# Substitutions in a minibinder against a PqqA binding protein

The target was the PqqA binding protein from Alphaproteobacteria.

Target sequence: MTAIAAVDTVPAFNRGFRLRHDPVRQAWVVLAPERLFLLDEPAVEILKLVDGVRSVPAIVDALAIRYDAPREAIAADVEAMLRDLADKGAIRL

Starting binder sequence: EEIRFTREEAAELGVEMVRDPETKELALDYLRAYVDAGREREAEELAEALLREAMRLGDREMQEALLTFYAGDRERADRVYRRVIAEQ

The predicted pose of the binder on its target:
């Protein structure tokens, strides 16, 4: 159970995974060879901030500016989402 | 939620993207995903399928985008182009 909000964690998409808007589904997806990830709205907002430069704390800070929720709750959501995609091979931490 | 495709189903998805003006640029992103993943043979096969469909539709803009997709990799571009033309 390593907390990925720890200092210096900088998430990035693995090669071949791309966040894109699908106008037919009117939804954002992650595209990869033979794979497609359907995303809910919170996931989209987190993944839009994954640029290989922002650390996890920086992503949480950016979301905390926009959402009226405790920072700890936002951090927990970000960590859970990023861990899930890392386990699936879409993101590296 | 993750959806997985066979390689044939993935190629069909790319061709369907080319058919719809709203998703045809997404087809280029899909092709780029294969290249970025190092799946070069599959990327060439996909590019051929997409180019063939763009030609069938008379979509010159998409044809040009696909023919220039491998800009700077002349051998790969020539292979894709020659294979499609040989089928005409």
């Amino acid at each position: 159970m390593t907390a990925i909000a720890a200092v210096d964690t900088v998430p990035a998409f693995n090669r071949g995974f791309r966040l894109r808007h699908d106008p037919v589904r009117q939804a954002w997806v992650v595209l990869a060879p033979e794979r497609l990830f359907l995303l809910d709205e919170p996931a989209v907002e987190i993944l839009k901030l994954v640029d290989g430069v922002r650390s996890v704390p920086a992503i949480v800070d950016a979301l905390a500016i926009r959402y009226d929720a405790p920072r700890e709750a936002i951090a927990a959501d970000v960590e859970a989402m990023l861990r899930d995609l890392a386990d699936k091979g879409a993101i590296r931490l | 939620e993750e959806i997985r495709f066979t390689r044939e189903e993935a190629a069909e998805l790319g061709v369907e993207m080319v058919r719809d003006p709203e998703t045809k640029e997404l087809a280029l992103d899909y092709l780029r995903a294969y290249v970025d993943a190092g799946r070069e043979r599959e990327a060439e096969e996909l590019a051929e399928a997409l180019l063939r469909e763009a030609m069938r539709l008379g979509d010159r803009e998409m044809q040009e985008a696909l023919l220039t997709f491998y800009a700077g990799d002349r051998e790969r571009a020539d292979r894709v182009y020659r294979r499609v033309i040989a089928e005409q």

Binding was never measured, and all structures and outcomes described here were computed predictions.

## E22G

The first substitution replaced binder E22, a loop residue that rested against target P23, with glycine. On evaluation, this design was predicted to bind more strongly than the start, and it became the working design. G22 only grazed P23, while binder I3 gained packing against target L36. Glycine may have let the loop relax, but the contacts alone did not explain the gain.

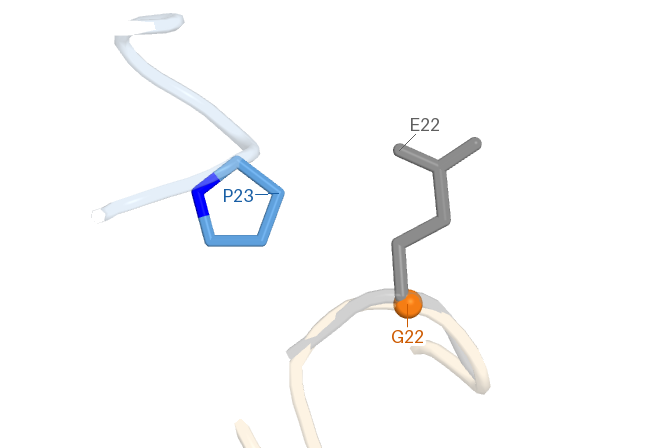
E22G beside target P23, with the old side chain in gray, the new residue in orange and the target in blue. These views use one predicted model apiece and draw its polar contacts as dashes; the description keeps to bonds found in a majority of the models.

## Y34R

Y34, in the binder's second helix, lay against target P33 and E34 and hydrogen-bonded to E34, including its backbone. The computed verdict on Y34R was a severely impaired binder, and it was discarded. No reliable bound arrangement emerged. Although arginine could in principle pair with E34, it probably could not replace the rigid ring and the hydroxyl it positioned.

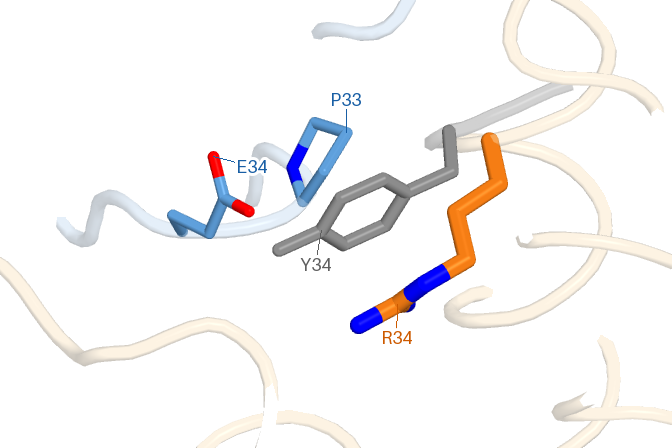
Y34R with target P33 and E34.

## A33T

The neighbouring binder residue, A33, contacted target G16. In the A33T design, the modelled interaction was strengthened, and the substitution was carried forward. T33 retained G16 and also reached target R18, L31, A32 and P33, suggesting that its small, branched side chain filled a hollow that alanine had left partly empty.

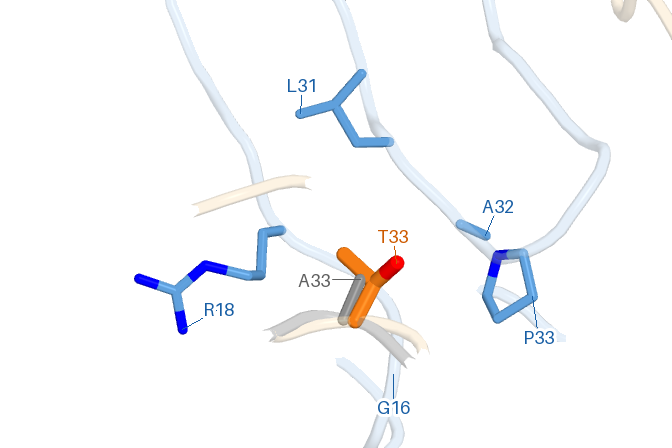
A33T among target G16, R18, L31, A32 and P33.

## Y30I/T33R

Two positions in the second helix changed together: binder Y30, which skimmed target L31, A32 and E34, and the closely packed T33. In silico, Y30I/T33R lowered affinity sharply, so the working design was unchanged. The binder could not be placed with confidence. Arginine was plausibly too large for the space around position 33, although the loss of the Y30 ring could also have contributed.

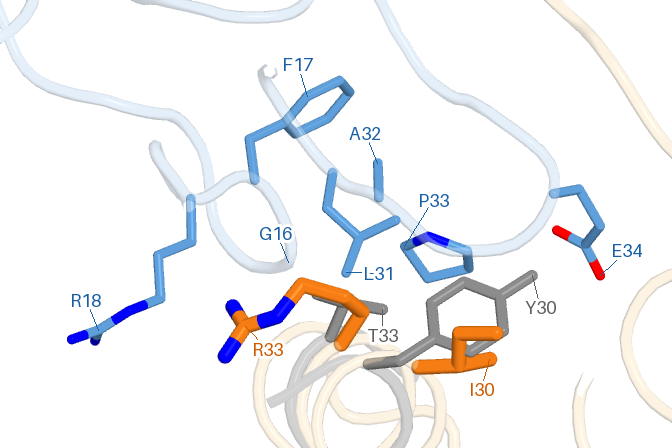
Y30I/T33R with target G16 to R18 and L31 to E34.

## T23L/R39K

In the binder's loops, T23 touched target P23 and V24, and R39 formed a salt bridge with target E34. If tested, T23L/R39K would be expected to come out about level with the working design, and neither substitution was kept. L23 had the same partners as threonine, whereas K39 lost the bridge and leaned on target P33. Either both changes mattered little or their effects cancelled.

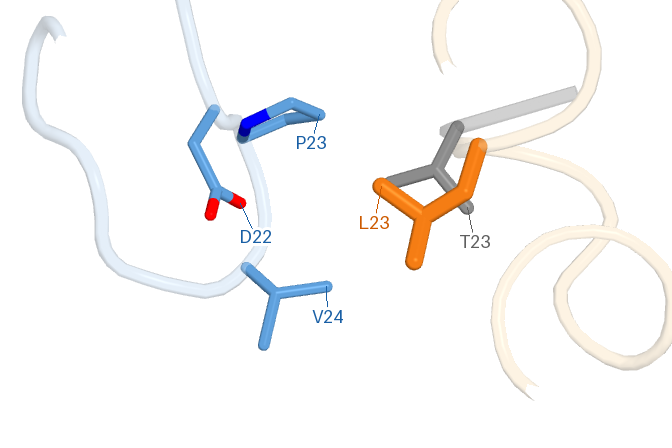
T23L beside target D22, P23 and V24.

## D29R

Binder D29, in the second helix, formed salt bridges with target R18 and R20 and also packed against R20. The D29R design was predicted to bind far less tightly than the working design and was rejected. It yielded no dependable complex, most likely because a positive charge facing these arginines turned attraction into repulsion.

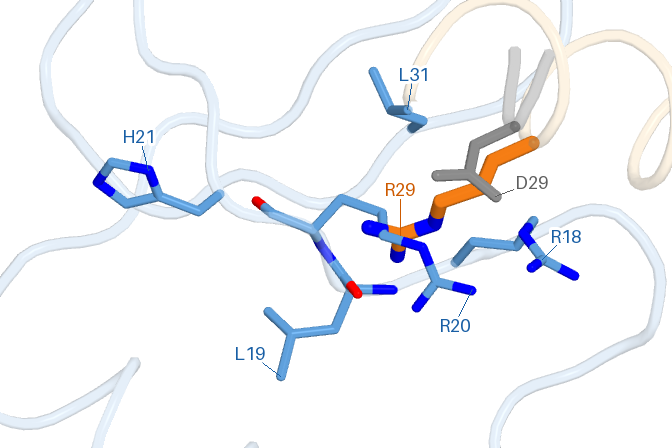
D29R laid onto the earlier design's pose, with target R18 to H21 and L31.

## E1M/I3Y

The binder's first strand made backbone hydrogen bonds from E1 to target L38 and from I3 to target L36. E1 also sat near the like charge of target D84, and I3 packed against L36 and L38. When evaluated, E1M/I3Y was predicted to bind more strongly, and both substitutions entered the working design. The backbone bonds persisted, and Y3 packed against L38 but no longer against L36. Relief of the repulsion with D84 was a plausible cause, but neither substitution was examined alone.

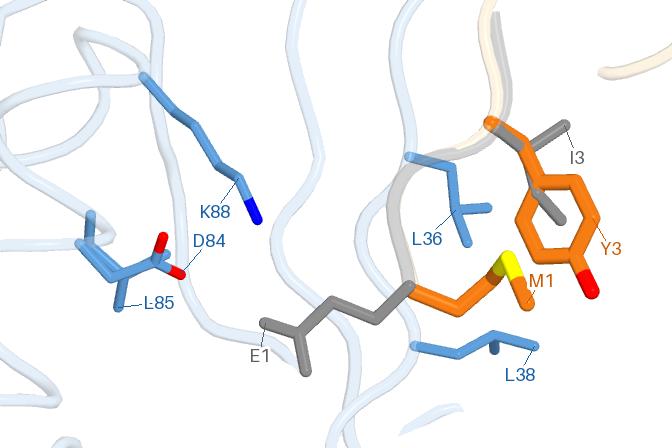
E1M/I3Y with target L36, L38, D84, L85 and K88.

## F5L

Binder F5, in the loop after that strand, made a backbone hydrogen bond with target E34 and lay across E34, R35 and L36. The prediction for F5L was a roughly equivalent binder, and the working design retained F5. L5 kept the bond but packed only against E34, and binder D36 lost a salt bridge to target R15. The ring's wider reach appeared dispensable.

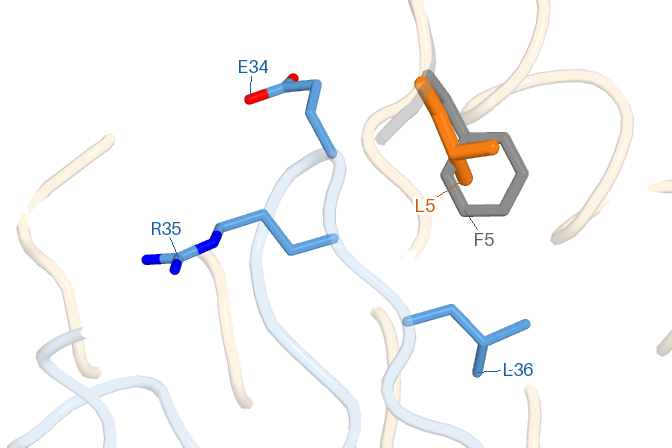
F5L with target E34, R35 and L36.

## F5L/D20H

F5L was next combined with a substitution at binder D20, a loop residue in marginal contact with target V24. In the F5L/D20H design, the computed interaction was strengthened, and both were carried forward. H20 packed against V24 and binder T23 gained contact with target P23, while binder R4 lost its packing against target R35. Because F5L alone had been neutral, the gain probably came from histidine, whose ring may suit a valine neighbour better than a carboxylate does.

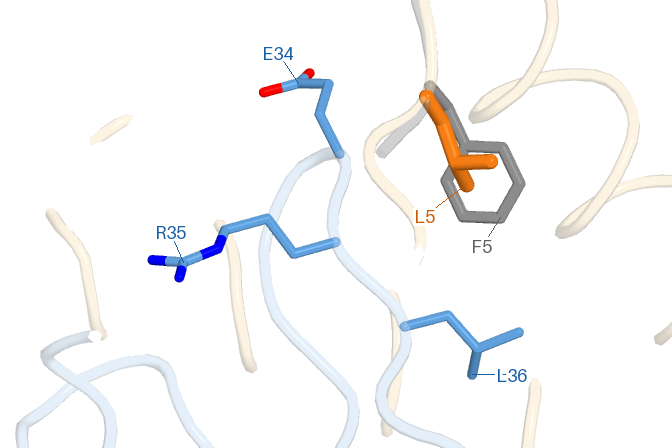
The F5L substitution of this pair, with target E34, R35 and L36.

## L26K

Binder L26, in the second helix, nestled against target R20, D22 and L31. In silico, L26K greatly reduced affinity, and leucine was retained. No convincing binding mode was found. Despite the nearby D22, the site seemed to need nonpolar packing, and lysine would have brought a charge against L31 and close to R20.

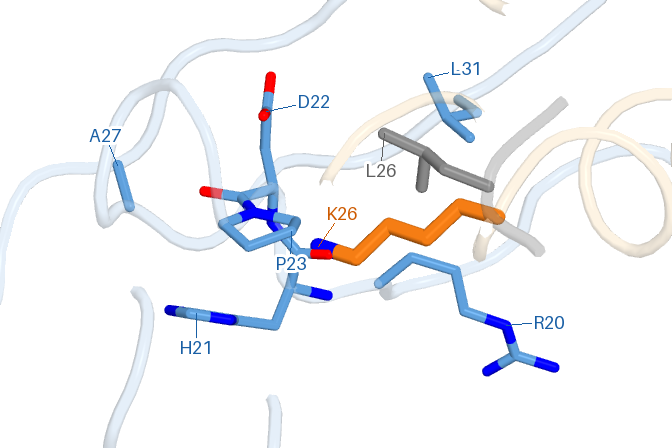
L26K laid onto the earlier design's pose, with target R20 to P23, A27 and L31.

## A37K

Late in the same helix, binder A37 only brushed target G16 and P33. In a test, A37K would be expected to fall far behind the working design, and it was not adopted. The position of the binder became uncertain. Alanine's light contact may have concealed a tight space, with no room for a long, charged side chain.

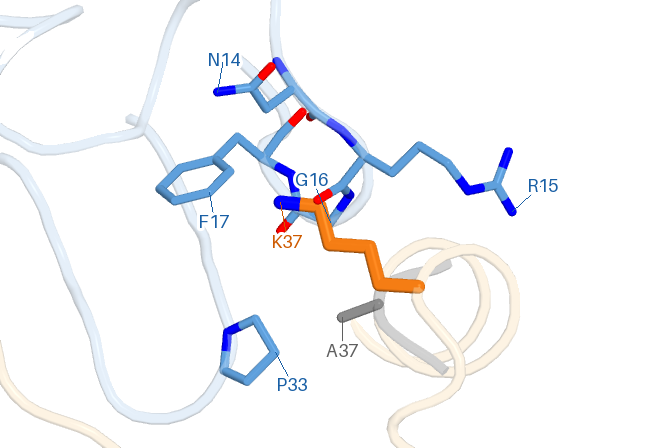
A37K laid onto the earlier design's pose, with target N14 to F17 and P33.

## D36H/R39Y

Binder D36, in the second helix, had a backbone hydrogen bond with target R15 and a salt bridge with R18. Binder R39, in the following loop, touched target P33 and paired with E34. The D36H/R39Y design was predicted to bind much less tightly and was set aside. H36 scarcely reached target R15, G16 and R18, and Y39 kept only P33. Binder Y34 also lost a hydrogen bond to E34, although binder D29 gained packing against R18. The lost salt bridges were the likely cause. The tolerance of T23L/R39K pointed toward D36 without isolating it.

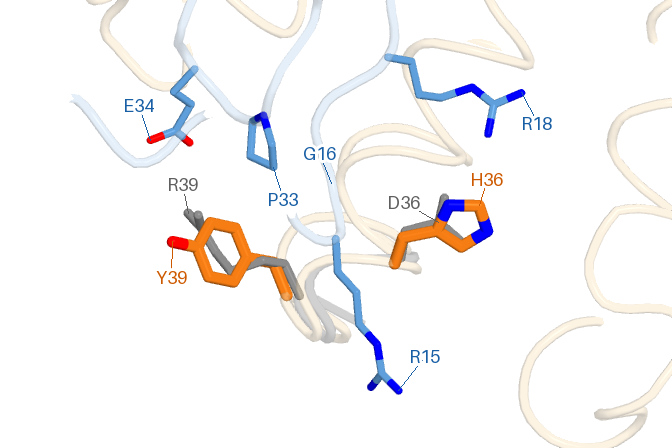
D36H/R39Y with target R15, G16, R18, P33 and E34.

## E2I

On the binder's strand, E2 formed a salt bridge with target R35 and rested on F37. Evaluation of E2I predicted weaker binding, so glutamate stayed. I2 packed against target F37 and K88, and binder D29 gained packing against target R18, but these contacts apparently did not repay the lost charge pair.

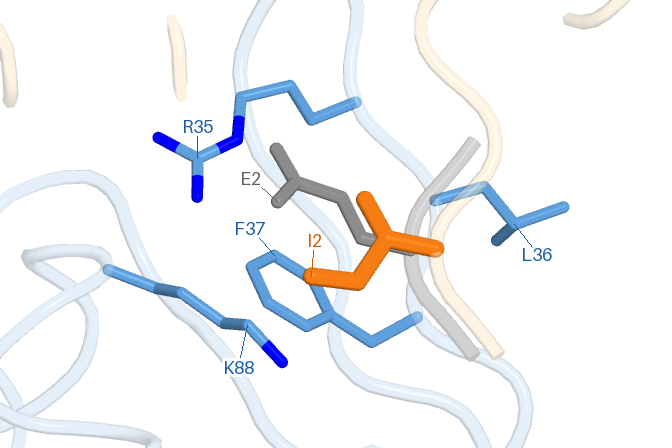
E2I with target R35, L36, F37 and K88.

## L5V

Binder L5 held target E34 through packing and a backbone hydrogen bond. The modelled verdict on L5V was an impaired binder, and it was dropped. V5 kept both interactions, while binder R4 regained packing against target R35 and binder T23 lost it against target P23. The local contacts offered no explanation, though the shorter, β-branched valine may fit this loop less well than leucine or phenylalanine.

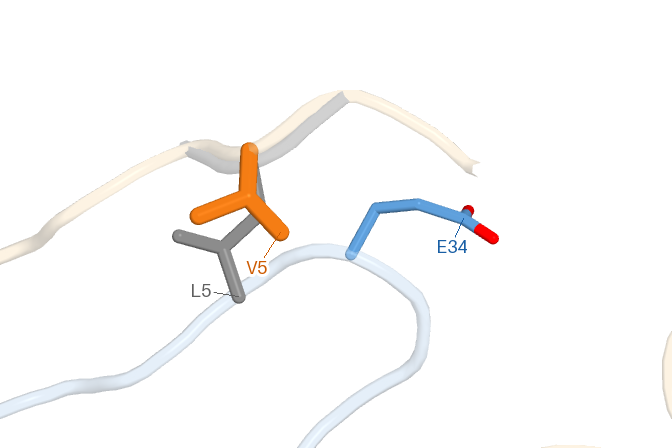
L5V beside target E34.

## Y30F

In the working design, Y30 of the binder's second helix packed against target L31. With Y30F, the predicted interaction was essentially preserved, and tyrosine was left in place. F30 still met L31, although binder Y34 lost a hydrogen bond to target E34. The hydroxyl at position 30 therefore seemed to add little.

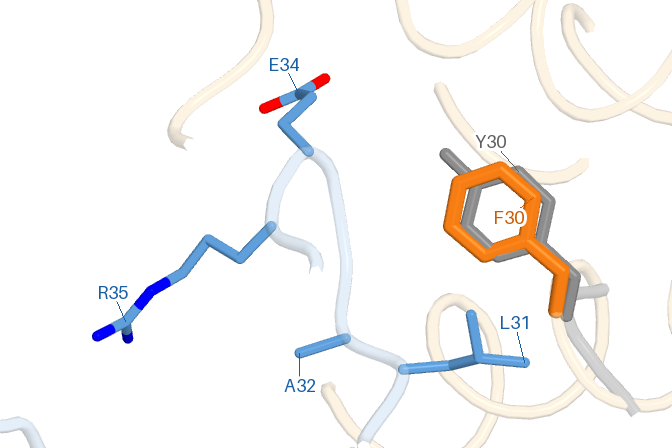
Y30F with target L31, A32, E34 and R35.

## M17V

M17, in the binder's first helix, made only a glancing contact with target L31. In silico, M17V lowered affinity substantially, and it was not kept. V17 had no stable contact with the target. Binder T23 also lost its packing against target P23 and V24, as did binder L26 against L31. Methionine may thus have supported the interface from behind.

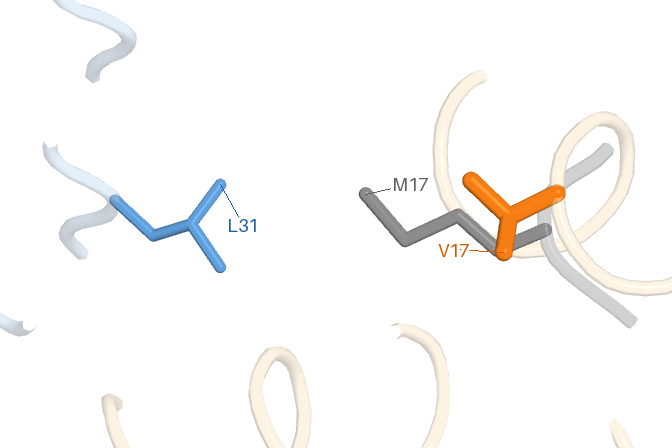
M17V near target L31.

## T6S/T33A

Binder T6, in a loop, lay at the fringe of target E34, whereas T33 sat among target G16, R18, L31, A32 and P33. If tested, T6S/T33A would be expected to trail the working design by a wide margin, and both threonines were retained. S6 remained peripheral, but A33 packed only against R18. Given the earlier benefit of A33T, the reversal probably accounted for much of the loss, though T6S could not be excluded.

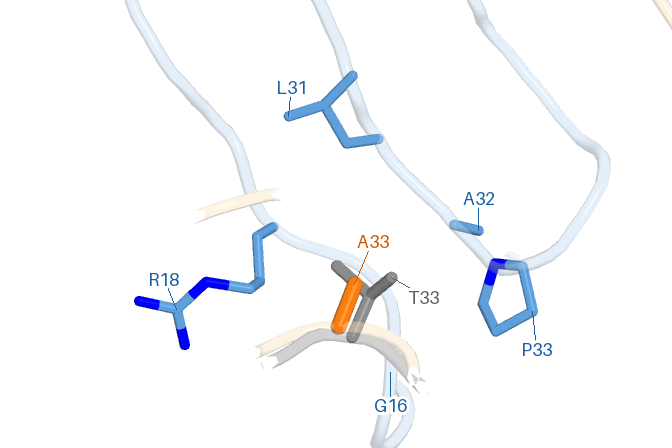
T33A among target G16, R18, L31, A32 and P33.

## T33H

Histidine was then placed at binder position 33, where threonine fitted between target G16, R18 and L31 to P33. The T33H design was predicted to bind far less tightly and was rejected. No trustworthy pose resulted, consistent with a hollow that accommodated threonine but was too small for a ring.

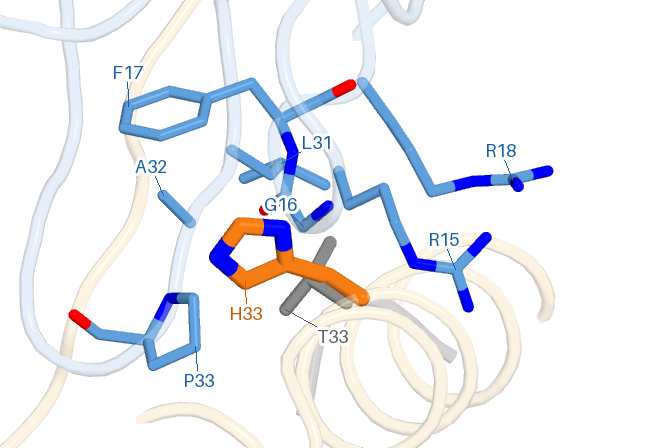
T33H laid onto the earlier design's pose, with target R15 to R18 and L31 to P33.

## E1M/I3Y/F5L/D20H/E22G/A33T

The best design of the series carried these substitutions. It was predicted to bind far better than the start, with a confidently modelled interface.

Final binder sequence: MEYRLTREEAAELGVEMVRHPGTKELALDYLRTYVDAGREREAEELAEALLREAMRLGDREMQEALLTFYAGDRERADRVYRRVIAEQ

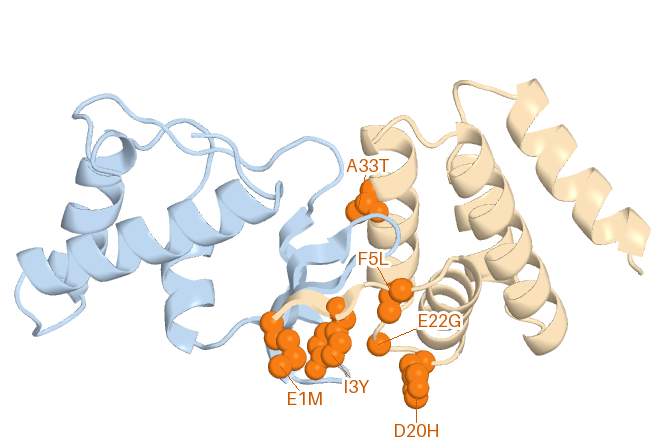
The whole final complex, with the target in pale blue, the binder in pale orange and the side chains that differ from the start as orange spheres.

The predictions favored a binder anchored by its second helix. This meant nonpolar L26 and an aromatic residue at position 30 against target L31, acidic D29 facing target R18 and R20, and probably acidic D36 beside R18. Threonine suited position 33 best among the residues tried, with tyrosine at 34 against target P33 and E34 and a small alanine at 37.

The binder's opening residues provided another anchor, pairing through their backbone with target E34, L36 and L38. Here the predictions favored M1 and Y3 together, glutamate at position 2 opposite target R35, and leucine or phenylalanine over valine at 5. Elsewhere they favored binder H20 and G22 near target V24 and P23, with M17 as a likely support. The changes to avoid were positive side chains at binder positions 26, 29, 34 and 37, bulk at 33, valine at 17, and removal of the acids that faced the target's arginines.